# An antibody against a sulfur carrier subunit

A phenylalanine on a helix is the landmark of this site, with a mix of hydrophobic and charged residues on the strands and loops nearby. The target is the molybdopterin synthase sulfur carrier subunit from Thermoprotei, and the binder is an antibody Fv. Every structure here, and every gain, loss or tie, is computed rather than measured.

Target sequence: MKITILFFATLRDKFGKEKTVKLNRNSTRLIEVISKVDGLKEEIVEGGSIKKMYKILVNGINVEFLDKLDTLVRDGDEICIFPPAGGG

Starting design: VH: QVQLPESGPRLVKPSETLSLTCSVSGESINDRKSYWTWIRQHPGKGLEWIGNIYPGGRTQYSPSLKTRLTISIDTSKNQFYLRLNSATAADTAVYYCARDYFTINPEYGTPDIRNVWGQGTTVTVSS VL: DIVMTQSPLSLPVTPGEPASISCRSSQSPLELGANVDLDWYLQKPGQSPQLLIYLELFRASGVPDRFSGSGSGTYFTLKISRVEAEDVGVYYCMQKSPRPHTFGQGTKVEIK

Predicted structure:
């Protein structure tokens, strides 16, 4: 399967605009996809949870409305990762 | 070309269950890049969000309606449903279903959201 | 709940001139990166609402470039650079937070 990850704001400086993750599986957990991108897990995950103020969308849906890091992803799914918003 | 006709009884008696169907054509309701929404428009007032149903069956409900509200899907009929128990006159409205579809603009790599609403169906709650 | 307050509620316009509609939130809405998760919809007479702007500033497919969105803090604006007769209807802003999504009360735009 092939998963596209889009990065936004300051994450683009570290990871570029997008990464493609290819896996020999029908589906996997979101955390496994994150773990395939060097440095990404350390950037956005802490203690088994998404770091505060980071947002992750799977096909436009915030994973807080799904299964968080255990959310199942499949071929052609598109992931958007947003860092904490600039100062407010 | 996605179409979302709403259907159901136009008149509902107080205390009864308001039940509506959104029939989806032009796309599978199982599409992983879509989620499905109910919205209503009260007479003389604006729009009110009712709730969403996401791929995998998870729902998000308006807190004010949550205790009376069920949104469900029947994939074999390509339909999703609104059920609102214990109807009152305050539930009189035009009810819309809608689809939000997420993709990525291939030219710029930015989010591209597409949105389609049904034509709406009027439900009156009256004795 | 986040209350969205639109101004003006009624906006008479002259074709060819600019128009501006504002929407203010009672508290900071949720953000997705640099943008607030805020939509603008138009409901033309006798029609269902249609999406104009999403994520504060992106035009939906098929929406003319005379429509633009912007915002700062709790204040958001929809601008029409040159109003056309087909732009009449009721405009709504909507914020998409989990507690719950809420619409503004609407701005009726009509030709004067």
């Amino acid at each position: 399967m092939k998963i596209t990850i889009l990065f936004f704001a300051t994450l683009r400086d570290k990871f570029g605009k997008e990464k493609t993750v290819k896996l020999n599986r029908n589906s996997t957990r979101l955390i496994e996809v994150i773990s395939k991108v060097d440095g990404l897990k350390e950037e956005i995950v802490e203690g088994g949870s998404i770091k505060k103020m980071y947002k992750i969308l799977v096909n436009g849906i915030n994973v807080e409305f799904l299964d968080k890091l255990d959310t199942l992803v499949r071929d052609g799914d598109e992931i958007c990762i947003f860092p904490p918003a600039g100062g407010g | 070309q996605v179409q979302l006709p709403e259907s159901g009884p136009r008149l509902v008696k107080p205390s009864e269950t308001l039940s509506l169907t959104c029939s989806v054509s032009g796309e599978s309701i199982n599409d992983r890049k879509s989620y499905w929404t109910w919205i209503r428009q009260h007479p003389g007032k604006g729009l009110e969000w009712i709730g969403n149903i996401y791929p995998g069956g998870r729902t998000q409900y308006s807190p004010s309606l949550k205790t009376r509200l069920t949104i469900s899907i029947d994939t074999s009929k390509n339909q999703f449903y609104l059920r609102l128990n214990s109807a009152t006159a305050a539930d009189t409205a035009v009810y819309y279903c809608a689809r939000d579809y997420f993709t990525i603009n291939p030219e710029y790599g930015t989010p591209d959201i597409r949105n389609v609403w049904g034509q709406g169906t009027t439900v009156t709650v009256s004795s | 709940d986040i209350v969205m307050t639109q101004s003006p509620l009624s906006l008479p316009v002259t074709p060819g001139e600019p128009a501006s509609i504002s929407c203010r939130s009672s508290q900071s809405p949720l953000e997705l990166g640099a943008n607030v998760d805020l939509d603008w919809y138009l409901q033309k007479p006798g029609q269902s609402p249609q999406l104009l702007i999403y994520l504060e500033l992106f035009r939906a497919s098929g929406v003319p470039d005379r429509f633009s969105g912007s915002g700062s803090g709790t204040y958001f604006t929809l601008k029409i650079s040159r109003v056309e007769a087909e732009d009449v209807g009721v405009y709504y802003c909507m914020q998409k937070s989990p507690r719950p999504h809420t619409f503004g009360q609407g701005t009726k735009v009509e030709i004067k």

Binder residues are marked VH or VL and numbered sequentially along each chain; unmarked residues belong to the target. Each step is compared with the running best, initially the starting design.

## Step 1: VH K33S and VL L32Y

Q: VH K33 lies against target N59 and forms a salt bridge with E78, while VL L32 rests on K55, L57 and F82. What do serine and tyrosine do here?

A: The variant is predicted to bind much worse, and it has no reliable pose. Serine cannot form the salt bridge and tyrosine may crowd the surface, so either could be responsible.

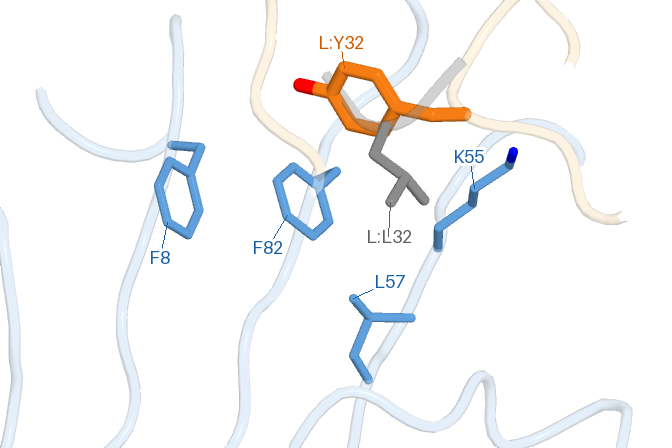
VL L32Y near target F8, K55, L57 and F82, with the old side chain gray, the new one orange and target residues blue. In every panel, a dashed line is a polar contact in that particular model; the description keeps to bonds found in a majority of the models.

## Step 2: VH T103P and VL G33S

Q: VH T103 grazes target E78, and VL G33 brushes F82, P83 and A85. How do proline and serine fare at these light contacts?

A: They are expected to reduce affinity, and no dependable pose emerges. Both replacements restrict backbone freedom, which might distort the loops.

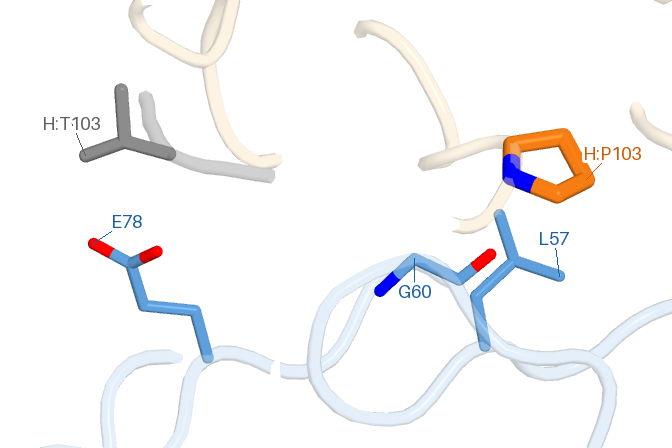
VH T103P laid onto the earlier pose, near target L57, G60 and E78.

## Step 3: VH F102L and VH I104R

Q: In CDR-H3, VH F102 covers target N59, G60 and C80, and VH I104 meets L6 and E78. What follows from leucine and arginine?

A: Predicted binding is far worse, with the pose left uncertain. Leucine offers less flat surface, and arginine brings charge beside hydrophobic L6; both are plausible costs.

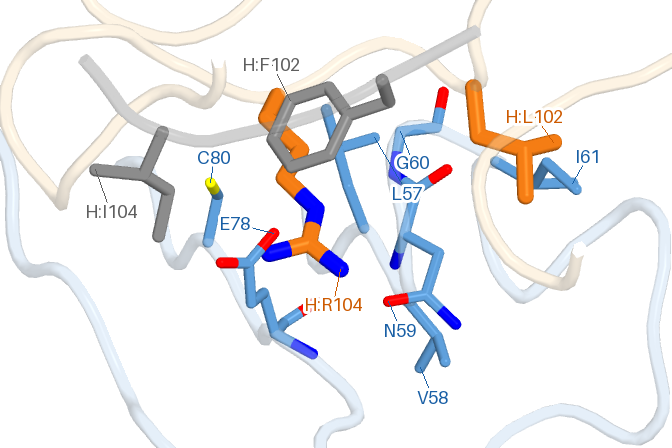
VH F102L and I104R laid onto the earlier pose, near target N59, G60, E78 and C80.

## Step 4: VH Y54V and VH P55G

Q: VH Y54 touches target I61 and F65, and VH P55 also leans on I61. What happens with smaller residues?

A: This design is predicted to bind worse and cannot be placed with confidence. The pair probably removes cover from a hydrophobic patch, and glycine may loosen CDR-H2.

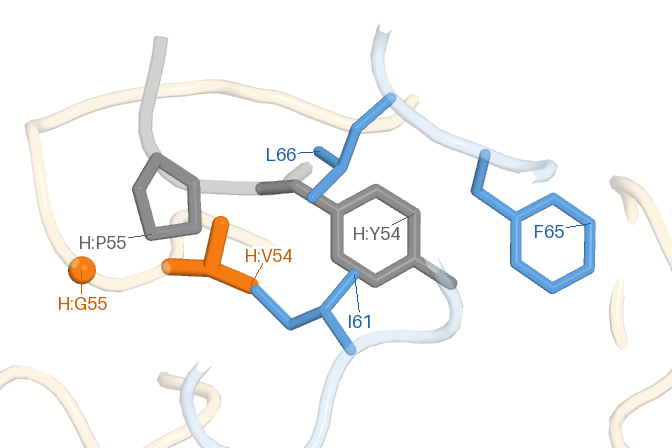
VH Y54V and P55G beside target I61, F65 and L66.

## Step 5: VH Y35P and VH P111L

Q: VH Y35 sits against target I61, and VH P111 against F8. What comes of adding one proline and removing another?

A: The pair is expected to reduce affinity sharply, and no trustworthy pose remains. Losing the tyrosine ring or reshaping either loop could explain it.

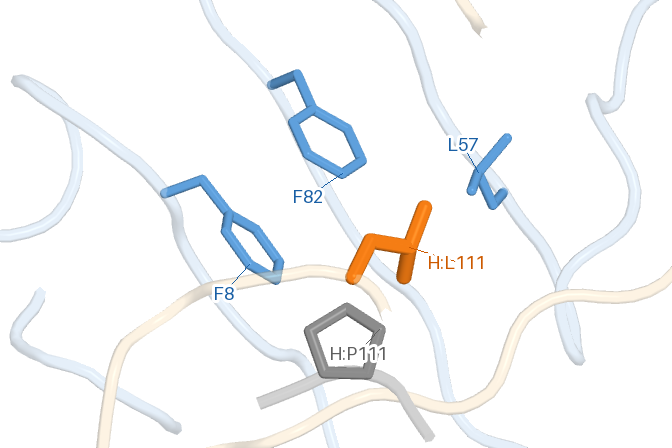
VH P111L near target F8, L57 and F82.

## Step 6: VH P106L

Q: VH P106, in CDR-H3, makes no lasting contact with the target. What does leucine change?

A: The design is predicted to bind better, and VH P106L is carried forward. The leucine lies against target T4 and E18, and its backbone hydrogen-bonds to K17. The backbone of VH G109 also bonds to R12.

In exchange, VH Y35 leaves I61, and VH R32 and VH R58 lose hydrogen bonds to the backbones of L72 and L66, respectively. A longer side chain and a freer backbone probably let the loop settle against the target's strands.

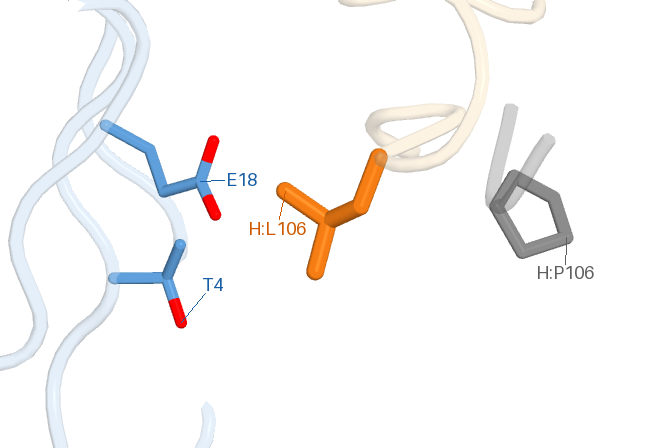
VH P106L beside target T4 and E18.

## Step 7: VH I104R and VL E31L

Q: VH I104 now touches target L6, E78 and C80, with a backbone hydrogen bond to E78. VL E31 rests on A85. How do arginine and leucine compare?

A: Affinity is expected to fall steeply, and the pose is unreliable. Both variants containing VH I104R have fared badly, suggesting that this largely hydrophobic spot disfavors a long, charged residue, though neither isolates it.

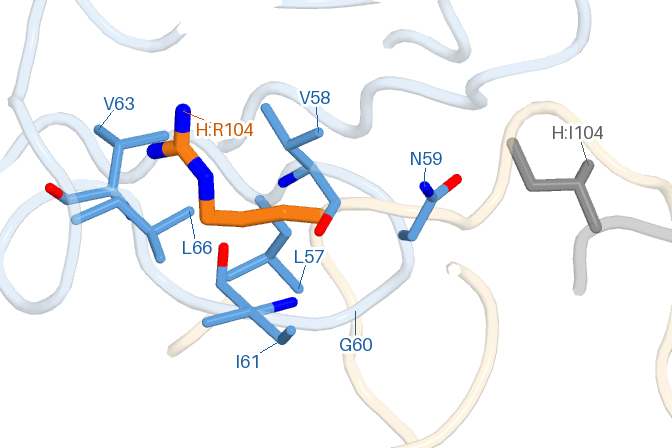
VH I104R laid onto the earlier pose, near target L57, N59, G60 and I61.

## Step 8: VH K33R and VH T103I

Q: VH K33 touches target N59 and pairs with E78, which now also accepts a hydrogen bond from VH T103. What do arginine and isoleucine bring?

A: The result is predicted to bind much worse, without a credible pose. Arginine keeps the charge but changes its geometry, and isoleucine has no hydroxyl. Either may upset the polar arrangement around E78.

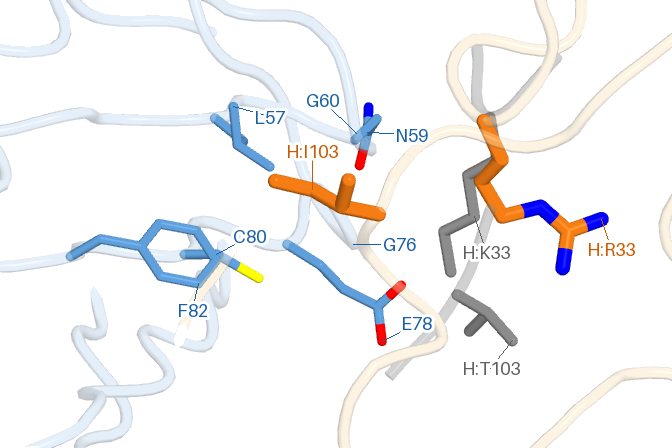
VH K33R and T103I laid onto the earlier pose, near target N59, G76 and E78.

## Step 9: VH I104P and VH P111I

Q: VH I104 contacts target L6, C80 and E78, the last with a backbone hydrogen bond, and VH P111 contacts F8. What if the two trade residue types?

A: The swap is expected to reduce affinity. VH P104 keeps L6 and C80 but loses E78, while VH I111 touches L57 instead of F8. VH F102 slips off N59 and C80, and VH K33 no longer packs against E78.

CDR-H2 gains contacts with F65 and L66, apparently too little to compensate. Proline lacks a backbone NH, which may explain the missing hydrogen bond.

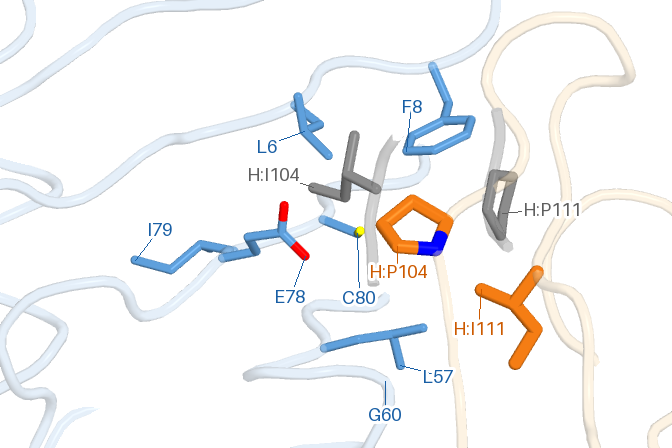
VH I104P and P111I near target L6, F8, L57, E78 and C80.

## Step 10: VH R58K and VL P98Y

Q: VH R58 lies on target L66 and forms a salt bridge with D67, while VL P98 meets F65. What is the effect of lysine and tyrosine?

A: Together they are expected to enhance affinity, and both enter the running best. VH K58 keeps the arginine's contacts and adds a hydrogen bond to the L66 backbone, whereas VL Y98 only skims F65.

The pose shifts: VH Y35 regains I61, VH Y54 packs against F65, VH K33 bonds to the G76 backbone, and VL L32 leaves L57. Lysine may fit this helix more neatly, but the pair cannot be separated here.

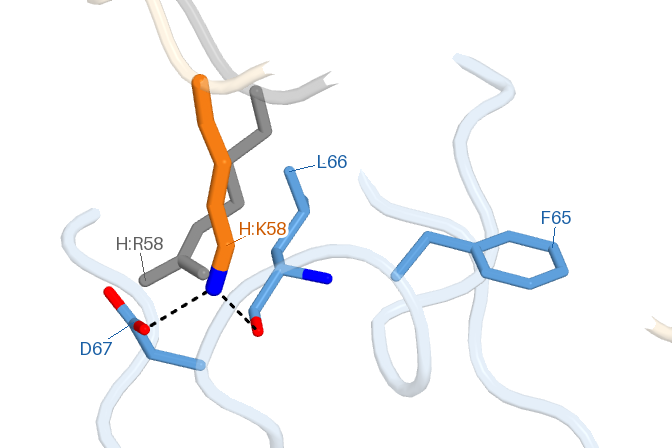
VH R58K beside target F65, L66 and D67.

## Step 11: VH E107R and VL Y98P

Q: VH E107 only brushes target K17, as VL Y98 does F65. What follows from reversing the charge and restoring the proline?

A: Binding is predicted to be far worse, and the pose is uncertain. Earlier designs accommodated VL P98, so suspicion falls on the arginine, which K17 may repel.

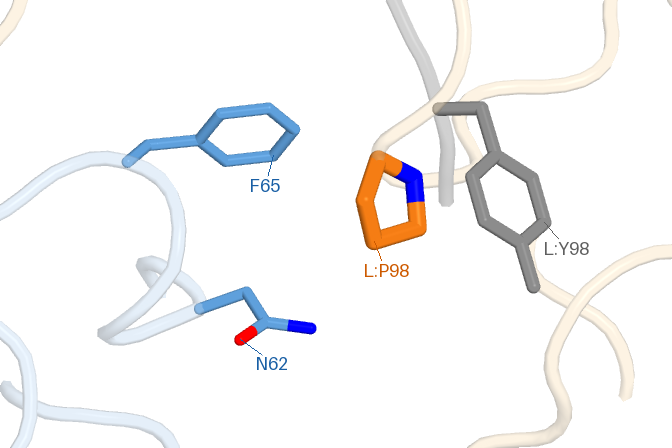
VL Y98P near target N62 and F65.

## Step 12: VH F102T and VH L106S

Q: VH F102 covers target N59, G60 and C80. VH L106 touches T4 and E18, with a backbone bond to K17. How do small polar residues fare?

A: A large drop in affinity is predicted, with no dependable pose. Both replacements remove hydrophobic bulk, probably leaving CDR-H3 less well seated.

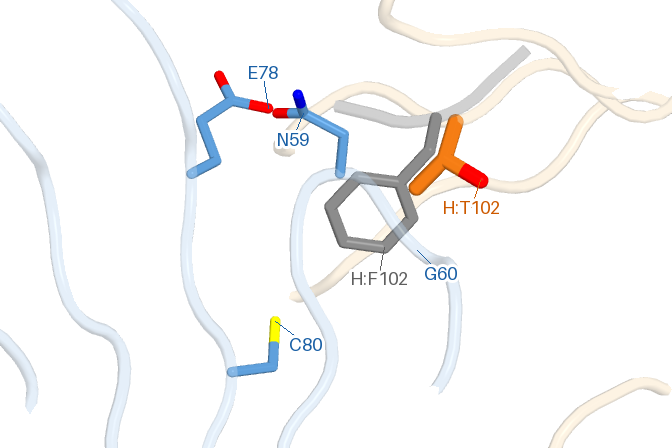
VH F102T near target N59, G60, E78 and C80.

## Step 13: VH L106P and VH E107R

Q: VH L106 contacts target T4, E18 and K17, and VH E107 grazes K17. What happens with proline and arginine side by side?

A: This variant is predicted to bind much worse and lacks a reliable pose. It undoes the favorable replacement of step 6 and repeats the charge reversal of step 11, so both may contribute.

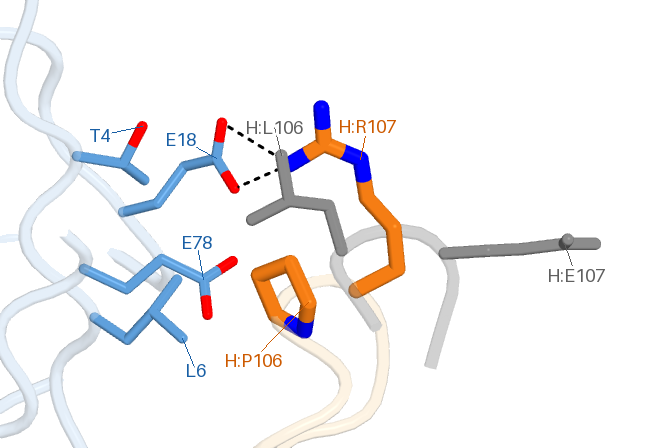
VH L106P and E107R near target T4, L6, E18 and E78.

## Step 14: VH Y101H and VL Y98P

Q: VH Y101 has no persistent target contact, and VL Y98 just reaches F65. What do histidine and proline do together?

A: They are expected to enhance affinity, and both are kept. VL P98 nestles against target E64 and F65, and VL N35 gains a hydrogen bond to the M53 backbone, while VH T103 loses its bond to E78.

VH H101 still makes no lasting contact, so any effect it has is probably indirect. Both proline and tyrosine at VL 98 have now appeared in improved designs, leaving the credit unclear. The result does strengthen the case against VH E107R in step 11.

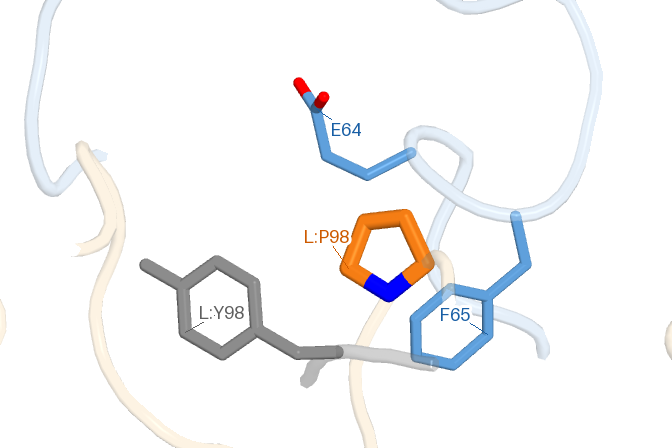
VL Y98P beside target E64 and F65, with the old binder laid onto the new pose.

## Step 15: VH Y54R and VL D37G

Q: VH Y54 spans target I61, F65 and L66. VL D37 packs and forms a salt bridge with K55, and hydrogen-bonds to N62. How do arginine and glycine compare?

A: The design is predicted to bind worse. VH R54 retains only I61, and VL G37 has no stable contact. VL L30 gains M53, but VL N35 loses its bond there and VL P98 leaves E64. Losing aromatic cover and a charge pair probably accounts for the decline.

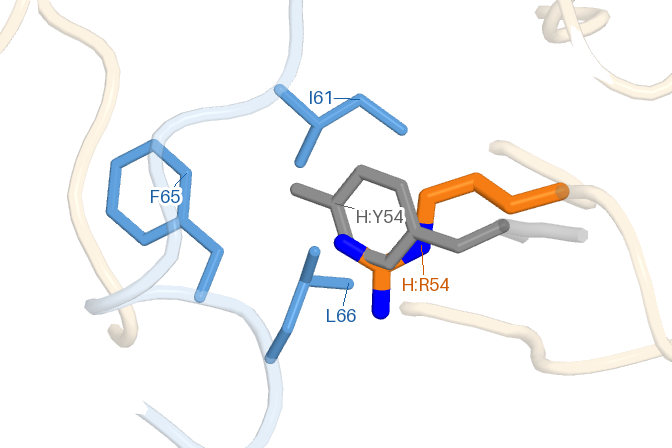
VH Y54R beside target I61, F65 and L66.

## Step 16: VH R32K and VL F58R

Q: VH R32 forms a salt bridge with target D77, lies against the like-charged R74, and bonds to N59 through its backbone. VL F58 rests on F8 and F82. What do lysine and arginine change?

A: Expected affinity falls greatly. VH K32 keeps the salt bridge and touches N59, but loses the hydrogen bond and R74. VL R58 makes no lasting contact.

The pose shifts, VH K33 loses its G76 bond and its packing on E78, and VH F102 leaves N59. Giving up the aromatic contacts is a likely cost, though lysine may share the blame.

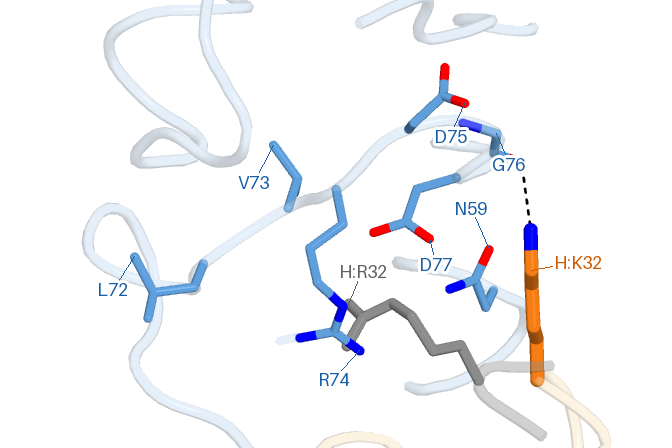
VH R32K near target N59, R74 and D77.

## Step 17: VH R32S and VL D37N

Q: VH R32 contacts target N59, R74 and D77, and VL D37 contacts K55 and N62. What happens when both become neutral?

A: The pair is predicted to bind far worse. VH S32 keeps the backbone bond to N59 and hydrogen-bonds to D77, but VL N37 has no stable contact. Packing also disappears between VH K33 and E78, VH L106 and E18, and VL P29 and M53. Neutral polar groups seem to be poor substitutes for these salt bridges.

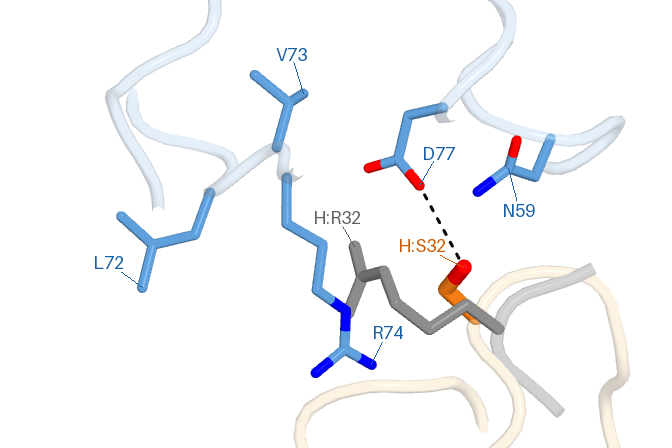
VH R32S near target N59, R74 and D77.

## Step 18: VL K96Q

Q: VL K96 lies against target F65. What does glutamine do here?

A: Predicted affinity is about the same, and the running best keeps lysine. Glutamine also rests on F65, suggesting that the contact depends on the side chain's carbon atoms more than its charge.

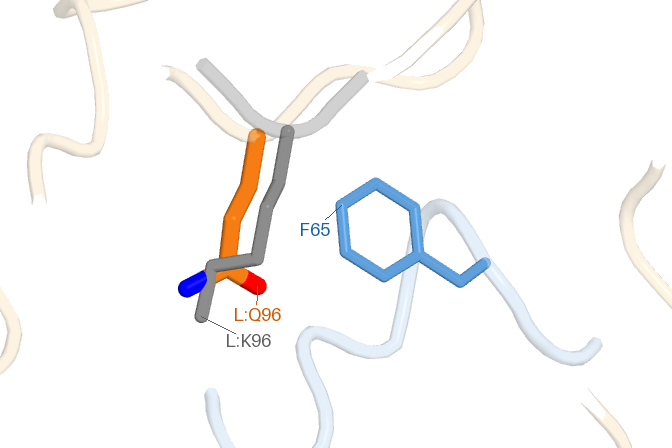
VL K96Q beside target F65.

## The resulting design

The overall best is the design from step 14. It carries VH R58K, VH Y101H and VH P106L, with VL 98 back at its original proline. It is predicted to bind far better than the starting design, and its modelled interface is confident.

Final sequence: VH: QVQLPESGPRLVKPSETLSLTCSVSGESINDRKSYWTWIRQHPGKGLEWIGNIYPGGKTQYSPSLKTRLTISIDTSKNQFYLRLNSATAADTAVYYCARDHFTINLEYGTPDIRNVWGQGTTVTVSS VL: DIVMTQSPLSLPVTPGEPASISCRSSQSPLELGANVDLDWYLQKPGQSPQLLIYLELFRASGVPDRFSGSGSGTYFTLKISRVEAEDVGVYYCMQKSPRPHTFGQGTKVEIK

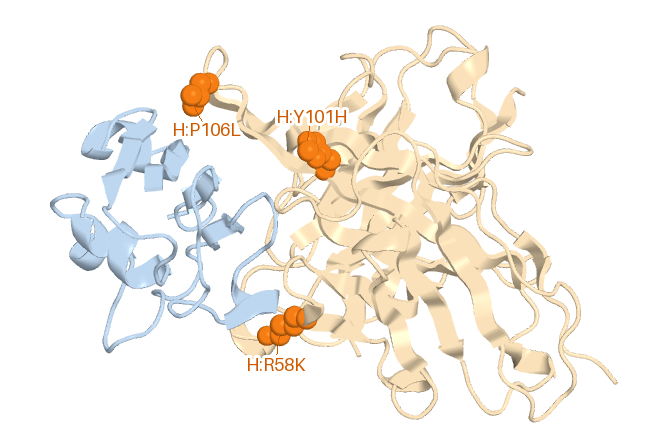
The whole final complex, with the target pale blue, the binder pale orange and side chains that differ from the start as orange spheres.

## What this target wants from a binder

The predictions favor hydrophobic cover over target I61, F65 and L66, supplied largely by VH Y35, VH Y54 and VH P55, with VL P98 and VL K96 also meeting F65. Across the strands, they favor aromatic VH F102 over C80 and the neighboring loop, aliphatic VH I104 against L6 and C80, and VH P111 and VL F58 at F8. Leucine at VH 106, reaching E18 and bonding to K17 through its backbone, is the only gain isolated by a single replacement.

They also favor complementary charges: arginine at VH 32 for target D77, lysine at VH 33 for E78, lysine at VH 58 for D67, and aspartate at VL 37 for K55.

The modelled results argue against neutralizing those charges, shrinking the aromatic residues, or placing arginine on hydrophobic patches or beside K17. Even keeping the charge is no guarantee, and new prolines in the VH loops accompany predicted losses. Because these warnings come from paired replacements, they are firmer as patterns than as verdicts on single residues.